Researcher: The site on this DUF2750 domain-containing protein mixes exposed hydrophobic side chains with a strongly acidic stretch of helix. How does a nanobody cover the first without leaving the charges of the second unpartnered?

The target: MKINIQEIENVSKLNPFDRYNYFIKKLADFEIFYTLKNENDNYVISELENHQLFPIWNFKEFAELCLIDEWKNYKITELSLDDFQDEIIDLISNENYLLNVFPVGLKTGFVVDLEEFIHDLKEELDKY

The starting nanobody: EVQLVESGGGLVQAGGSLRLSCVASGIDISNDALAWYRQPPGNERDWVATIKRSSTAYADSVKGRFTVSRDNAKNTLYLQMNSLEPEDTATYYCWDHKYDIWGQGTLVTVSS

Predicted starting complex, target first:
């Protein structure tokens, strides 16, 4: 799966909600996404306003833009929709995480709860 | 007929507050993604804030000062604007993502 430099530039400039819509469409189409793991093979979780956030991207090139400061040595990890169903849903639900969809550099993405995310993904999948 | 109508704009001194309303008719906006945009004089329309169900996002320039909310019973979107600055002077528009429709705008002028 390839993404050209023009698309990277155009998408990175979108506001958080437009990036969220882009993410949902790409996830439904390609059925893979990316997150981060630390050196101990644990998922990377950040905090915002007393919430714990699980970051996700649709291409590794976008995740790479966030590998700065404390995050510079984290590992980009590819996950499938099967991984989401079998592992990630339970992880997020049990830990009461929110999804941080498509952060760029130091900017937070669109923060959404699991129920809303699943609803949006299901709606998009029903189009295929 | 489907319409979005903004109101609540006006003249306010810097540091003041205003609350904008956007009333929808002909559609139920309860589950729609809704946004506020603004167009400063002589400039392009800029994104301000989005609300989707309970999730919100804000432009960096308004974070901490503006709050987007909605009242589904009144089919209305709100923008609470606090600590207003002259740079906030603009025509403010509401937008419904699902139908791709815009209101006609309400002018906010912030004087120093």
């Amino acid at each position: 799966m390839k993404i050209n430099i023009q698309e990277i530039e155009n998408v990175s400039k979108l506001n958080p909600f437009d990036r969220y819509n882009y993410f949902i469409k790409k996830l439904a189409d390609f059925e893979i996404f990316y997150t981060l793991k630390n050196e101990n093979d644990n998922y990377v979780i950040s905090e915002l306003e007393n919430h714990q956030l699980f970051p996700i991207w649709n291409f590794k090139e976008f995740a790479e833009l966030c590998l700065i400061d404390e995050w510079k040595n984290y590992k980009i990890t590819e996950l499938s929709l099967d991984d989401f169903q079998d592992e990630i849903i339970d992880l997020i639900s049990n830990e009461n995480y929110l999804l941080n969809v498509f952060p760029v550099g130091l900017k937070t993405g669109f923060v959404v709860d699991l129920e809303e995310f699943i609803h949006d993904l299901k709606e998009e999948l029903d189009k295929y | 007929e489907v319409q979005l109508v903004e109101s609540g704009g006006g003249l306010v001194q810097a540091g003041g507050s205003l609350r904008l309303s956007c009333v929808a008719s002909g559609i139920d906006i309860s589950n729609d993604a809704l946004a506020w945009y603004r167009q400063p004089p002589g400039n392009e329309r800029d994104w301000v804030a989005t609300i989707k169900r309970s999730s919100t996002a804000y432009a960096d320039s308004v974070k901490g000062r503006f709050t987007v909310s909605r009242d589904n019973a009144k089919n209305t979107l709100y923008l609470q604007m606090n600590s207003l600055e002259p740079e906030d002077t603009a025509t403010y528009y509401c937008w419904d993502h699902k139908y791709d429709i815009w209101g006609q705008g309400t002018l906010v002028t912030v004087s120093s």

Modeller: Every structure and binding outcome here comes from computation, not experiment. Numbering runs sequentially along each chain, with no antibody scheme. Initially, the binder's Ala33, Thr50, Lys52 and His97 surround target Phe17, while its CDR2 loop meets target Phe110, Glu116 and Asp120.

Researcher: The first candidate has Ala33 to Leu, Arg53 to Asn, Ser54 to Tyr and Ala57 to Ile. How would you classify the effect on binding?

Modeller: Sharply decreased, by prediction, with no reliable pose. Ala33 originally touches target Phe17, and Ala57 target Pro16 and Phe110, so larger side chains may crowd them.

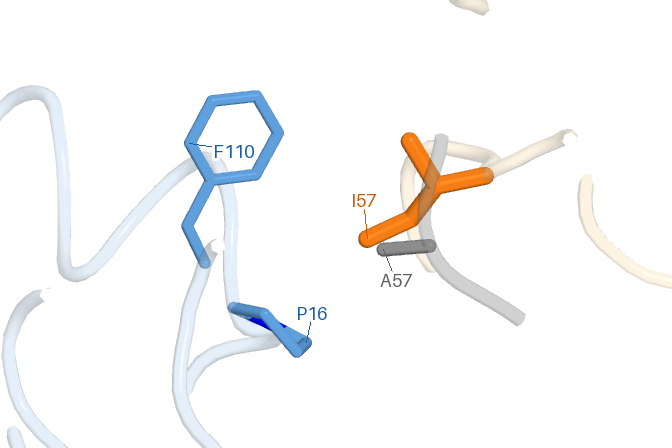
Ala57 to Ile beside target Pro16 and Phe110, with the old side chain gray, the new orange and target residues blue. In every panel, a dashed line is a polar contact in that particular model; the text counts only contacts that most of the models share.

Researcher: Do Lys52 to Tyr and Arg53 to Tyr raise binding?

Modeller: They are predicted to. Tyr52 keeps lysine's contacts with target Phe17 and Phe110, trading salt bridges to Glu116 and Asp120 for a hydrogen bond to Asp120. A ring tipped with a hydroxyl plausibly suits this aromatic and acidic border. Tyr53 still lies against target Glu116, though binder Ser55 loses its bond there. Both substitutions carry forward.

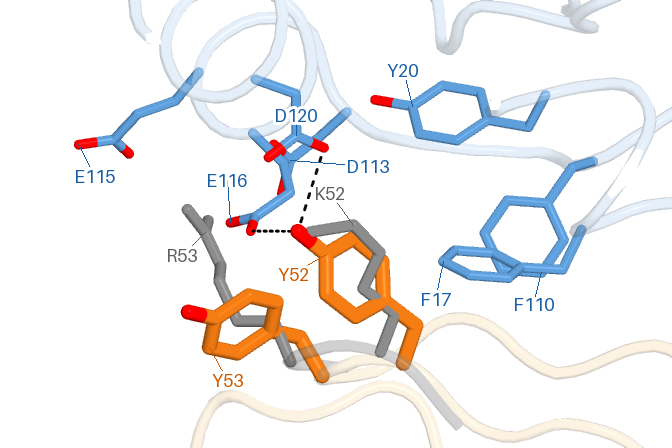
Lys52 to Tyr and Arg53 to Tyr near target Phe17, Phe110, Glu116 and Asp120.

Researcher: Is a candidate with Asp28 to Asn, Asn31 to Arg, Tyr53 to Gly and Asp100 to Lys worth pursuing?

Modeller: No, modelled binding is weaker than for the best design so far. Glycine gives up the packing on target Glu116, and the other three positions have no lasting target contact before or after.

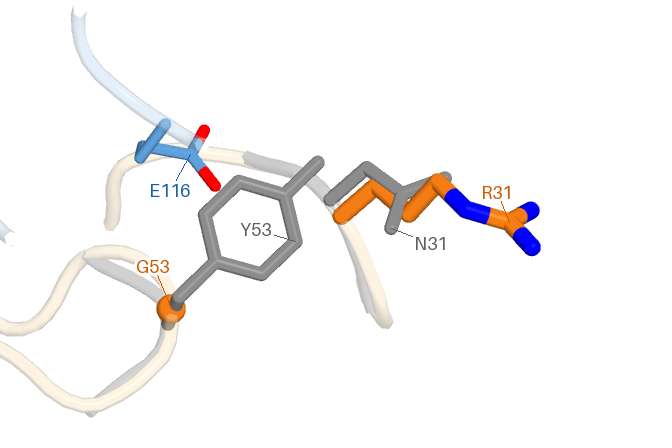
Tyr53 to Gly and Asn31 to Arg, with target Glu116.

Researcher: Classify Ala33 to Gly, Leu34 to Val and Tyr53 to Arg.

Modeller: Predicted binding increases, and all three stay. Arg53 keeps the packing on target Glu116 and adds a hydrogen bond to His119, while binder Ser54 gains one to Glu116. Gly33 only grazes target Phe17, and position 34 remains out of contact. The new bonds may explain the gain.

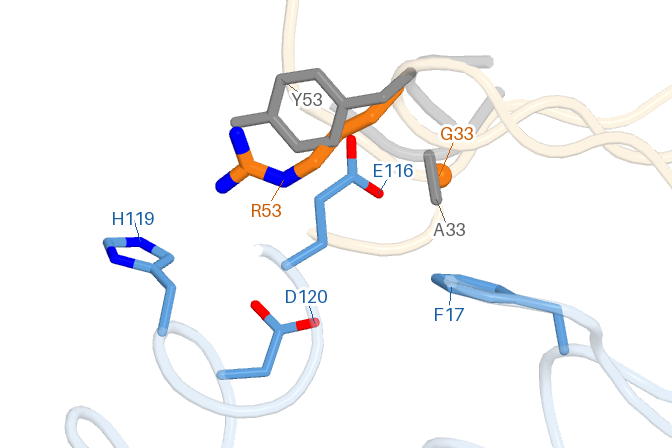
Tyr53 to Arg and Ala33 to Gly, with target Phe17, Glu116 and His119.

Researcher: Do Tyr99 to Asn and Asp100 to Glu, in CDR3, raise binding?

Modeller: They do in the prediction, making this the best design so far. Neither position touches the target consistently before or after, so contacts don't explain it.

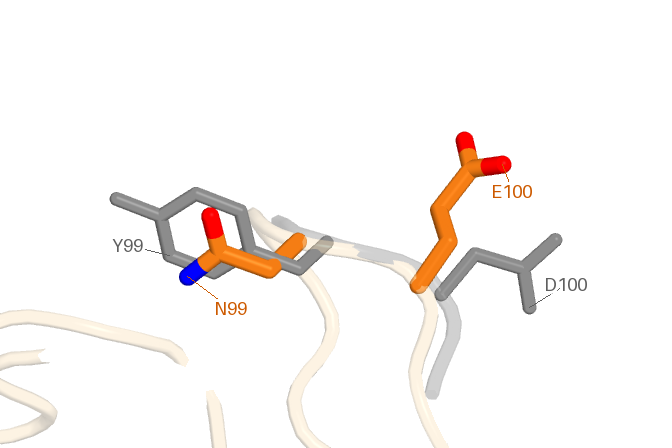
Tyr99 to Asn and Asp100 to Glu, with no target residue close enough to draw.

Researcher: Are Tyr52 to Leu, Arg53 to Tyr and Thr56 to Arg worth pursuing?

Modeller: No, predicted binding is much weaker, and the pose is uncertain. Leucine cannot reproduce Tyr52's hydrogen bond to target Asp120. Tyr53 has been tolerated before, which points toward position 52 or 56.

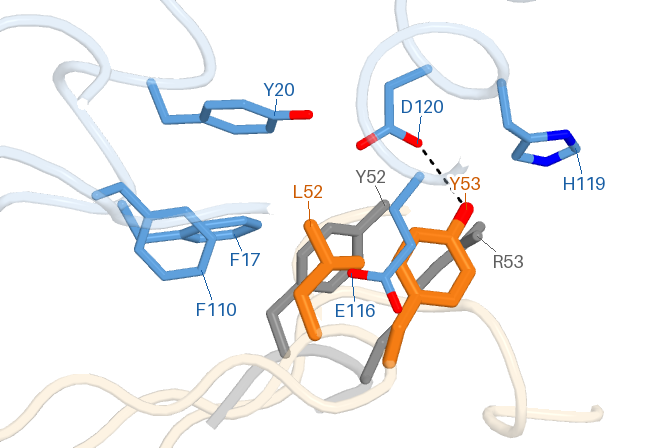
Tyr52 to Leu and Arg53 to Tyr near target Phe17, Phe110, His119 and Asp120.

Researcher: What is the effect of Gly33 to Trp, Arg53 to Gly and Ser54 to Tyr?

Modeller: A large predicted decrease, without a dependable pose. Tryptophan may not fit beside target Phe17, and the side chains bonding to target His119 and Glu116 are both replaced.

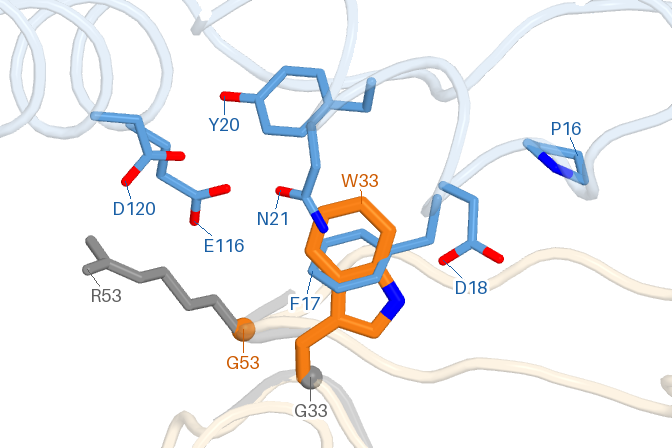
Gly33 to Trp and Arg53 to Gly, laid onto the earlier pose near target Phe17 and Glu116.

Researcher: Do Arg53 to Tyr, Ser55 to Lys and Ala57 to Ile raise binding?

Modeller: They don't; computed binding falls steeply. Lys55 gains a salt bridge to target Glu116, and Ile57 reaches target Phe17. But hydrogen bonds to the target disappear: Ser55's to the Val111 backbone, Ser54's to Glu116 and Arg53's to His119. The new contacts apparently cannot compensate.

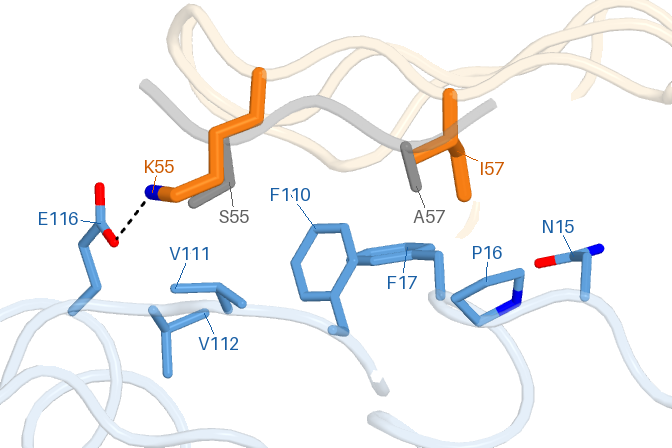
Ser55 to Lys and Ala57 to Ile near target Phe17, Phe110, Val111 and Glu116.

Researcher: Is there promise in Gly33 to Asn, Thr50 to Ser, Ser54 to Pro and Ser55 to Gln?

Modeller: No, the candidate is predicted to bind far worse and has no convincing pose. Proline cannot donate Ser54's hydrogen bond to target Glu116, and glutamine may be too long where Ser55 meets the Val111 backbone.

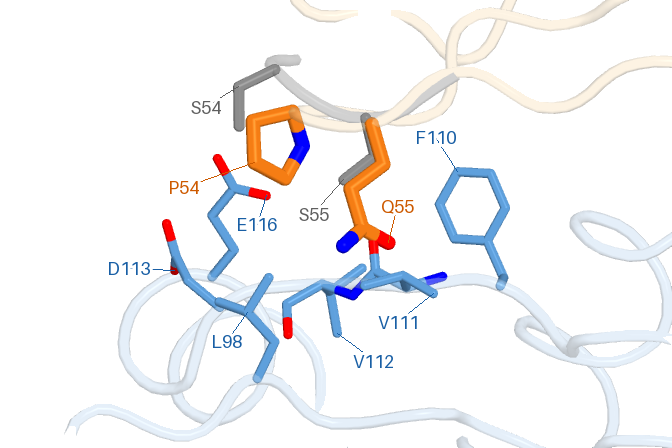
Ser55 to Gln and Ser54 to Pro, laid onto the earlier pose near target Val111 and Glu116.

Researcher: Classify Thr50 to Ile, Ser54 to Leu and Thr56 to Ser.

Modeller: Predicted binding is greatly decreased. Position 50 still touches target Phe17, and 56 still skims Phe110. Leu54 loses the hydrogen bond to target Glu116, making the missing hydroxyl the likeliest cause.

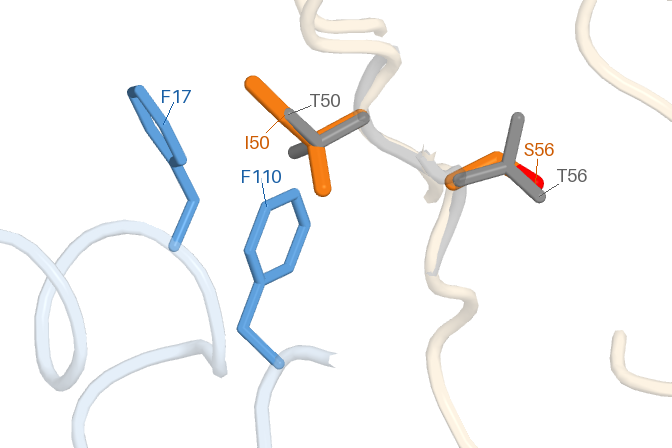
Thr50 to Ile and Thr56 to Ser, with target Phe17 and Phe110.

Researcher: Do Ser54 to Thr, Thr56 to Ile, Ala57 to Gly and His97 to Arg raise binding?

Modeller: They are expected to, and all four carry forward. The pose shifts. Where His97 touched target Phe17, Arg97 lies against Ile24, hydrogen-bonds to Asn21 and forms a salt bridge with Asp120, using both its length and its charge. Thr54 bonds to target Glu116 through side chain and backbone, while positions 56 and 57 contribute little contact. Binder Ala35 and Tyr37 now cover target Phe17 as Tyr52 leaves it.

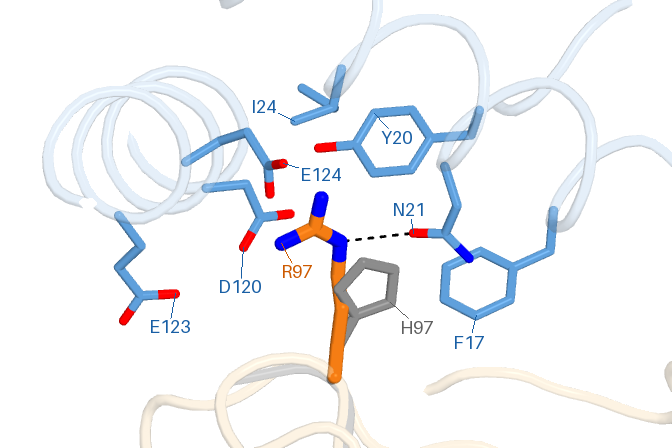
His97 to Arg, with the old binder laid onto the new pose near target Asn21, Ile24 and Asp120.

Researcher: Are Asn31 to Lys and Ala35 to Leu worth pursuing?

Modeller: No, modelled binding drops heavily, with no settled pose. Asn31 only brushes target His119, but Ala35 sits against Phe17, where leucine may be too bulky.

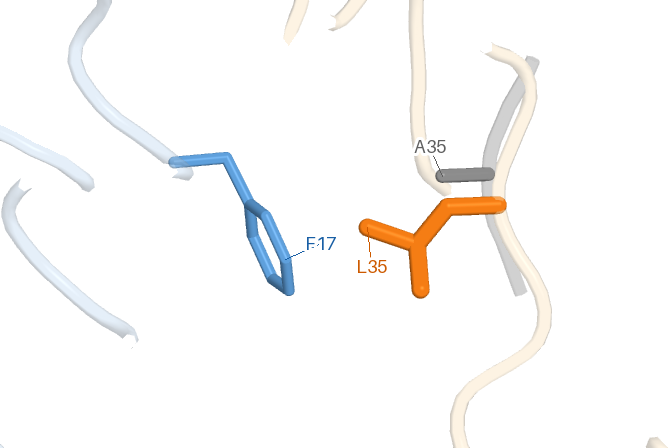
Ala35 to Leu beside target Phe17.

Researcher: How do you classify Tyr52 to Pro with Arg97 to Lys?

Modeller: As a large predicted decrease, leaving no trustworthy pose. Proline removes the ring against target Phe110 and the hydroxyl bonded to Asp120. Lysine keeps the charge but may not bridge target Asn21 and Asp120 as arginine does. Either could be responsible.

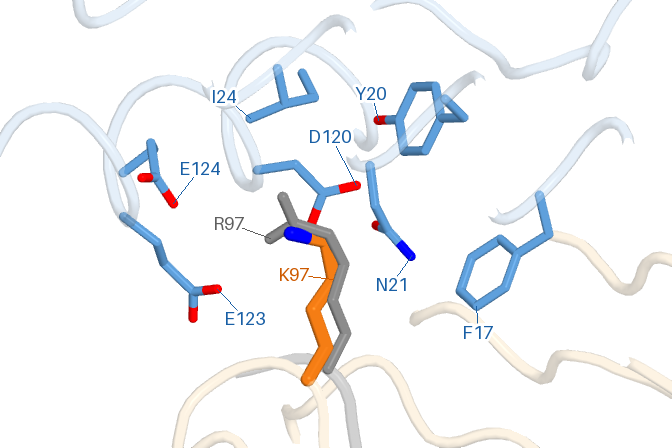
Arg97 to Lys near target Asn21, Ile24 and Asp120.

Researcher: Do Ile56 to Thr, Gly57 to Ala, Arg97 to His and Asn99 to Tyr raise binding?

Modeller: They don't; predicted binding is lower. The pose moves, and Ala57 regains target Pro16 and Phe110. His97 bonds to target Asn21 but loses Ile24 and the Asp120 salt bridge, while binder Ala35 and Tyr37 leave target Phe17.

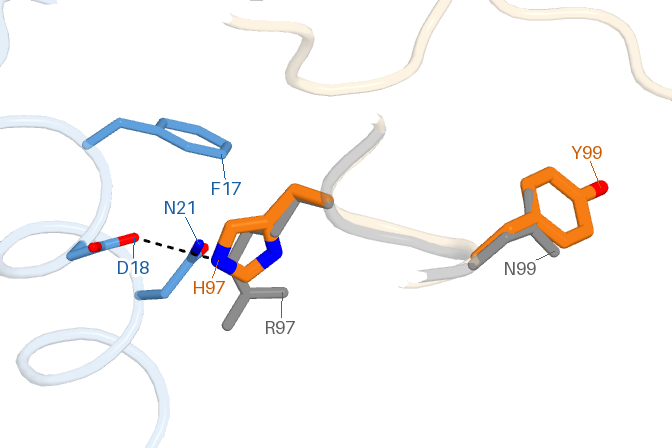
Arg97 to His and Asn99 to Tyr, with the old binder laid onto the new pose near target Phe17 and Asn21.

Researcher: Is Arg97 to His with Glu100 to Leu worth pursuing?

Modeller: No, computed binding is far poorer, and no clear pose emerges. In the best design so far, Glu100 now forms salt bridges with target Lys25 and Lys127. Leucine cannot make those, and histidine probably forfeits the one to Asp120.

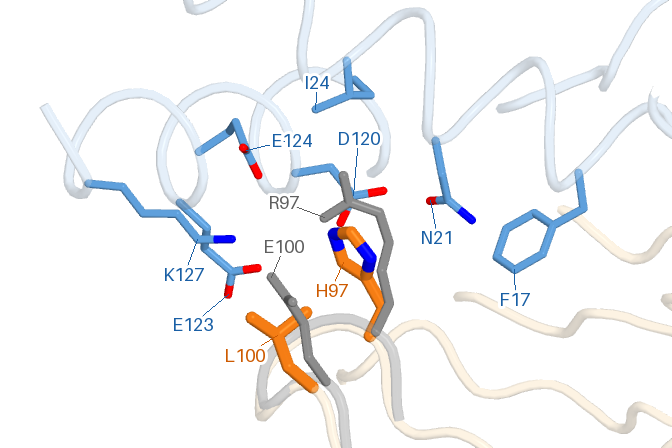
Arg97 to His and Glu100 to Leu, laid onto the earlier pose near target Asp120 and Lys127.

Researcher: Classify Thr54 to Ser, Arg97 to His and Glu100 to Lys.

Modeller: Strongly decreased, in the prediction. Ser54 keeps both bonds to target Glu116, so the loss probably lies in CDR3. In a shifted pose, His97 touches only target Phe17 and Lys100 finds no partner, so both positions lose their salt bridges.

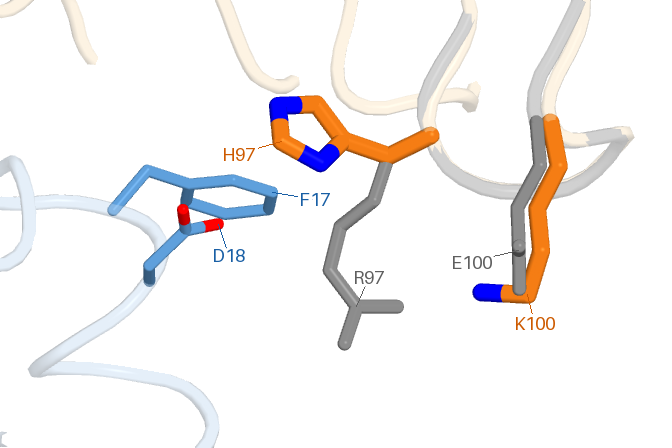
Arg97 to His and Glu100 to Lys, with the old binder laid onto the new pose near target Phe17 and Asp18.

Researcher: Do Tyr52 to His, Thr54 to Ser and Arg97 to His raise binding?

Modeller: No, they are predicted to lower it greatly. His52 still bonds to target Asp120, and Ser54 to Glu116. But the pose shifts again, His97 lacks arginine's salt bridge, and the smaller ring at 52 no longer packs against those two acids.

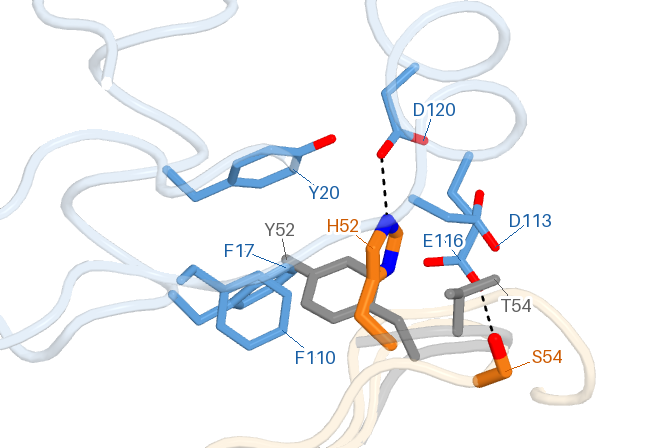
Tyr52 to His and Thr54 to Ser, with the old binder laid onto the new pose near target Phe110, Glu116 and Asp120.

Researcher: Which design is best overall?

Modeller: The one carrying Gly33, Val34, Tyr52, Thr54, Ile56, Gly57, Arg97, Asn99 and Glu100. It has a confidently modelled interface and is predicted to bind far better than the start.

Its sequence: EVQLVESGGGLVQAGGSLRLSCVASGIDISNDGVAWYRQPPGNERDWVATIYRTSIGYADSVKGRFTVSRDNAKNTLYLQMNSLEPEDTATYYCWDRKNEIWGQGTLVTVSS

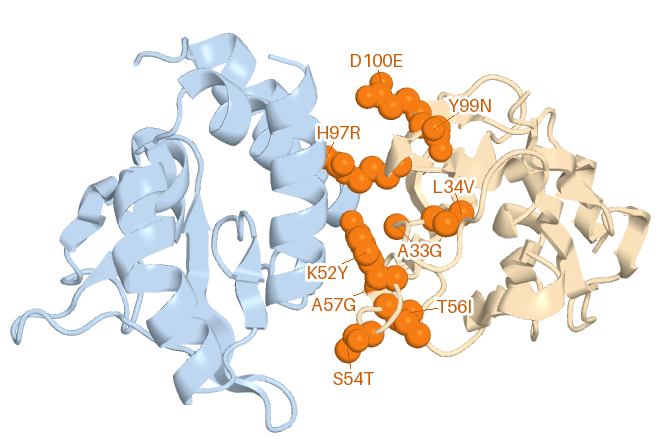
The final complex, target pale blue and binder pale orange, with side chains that differ from the start as orange spheres.

Researcher: What does this target want from a binder?

Modeller: The predictions favor enclosing target Phe17 with the binder's Tyr37, Trp47, Thr50 and Trp95, alongside a small Ala35. They favor tyrosine at binder position 52, spanning target Phe110 and Asp120, and small hydroxyl side chains at 54 and 55 to bond with target Glu116. In the binder's CDR3, they favor Arg97 against target Asn21, Ile24 and Asp120, the original Lys98 paired with Glu123, and Glu100 paired with Lys25 and Lys127.

Substitutions always come in groups here, so individual roles are inferences. With that caution, the predictions argue against bulk at binder positions 33, 35 and 57, glycine at 53, large or hydrophobic replacements at 54 and 55, and giving up the CDR3 salt bridges.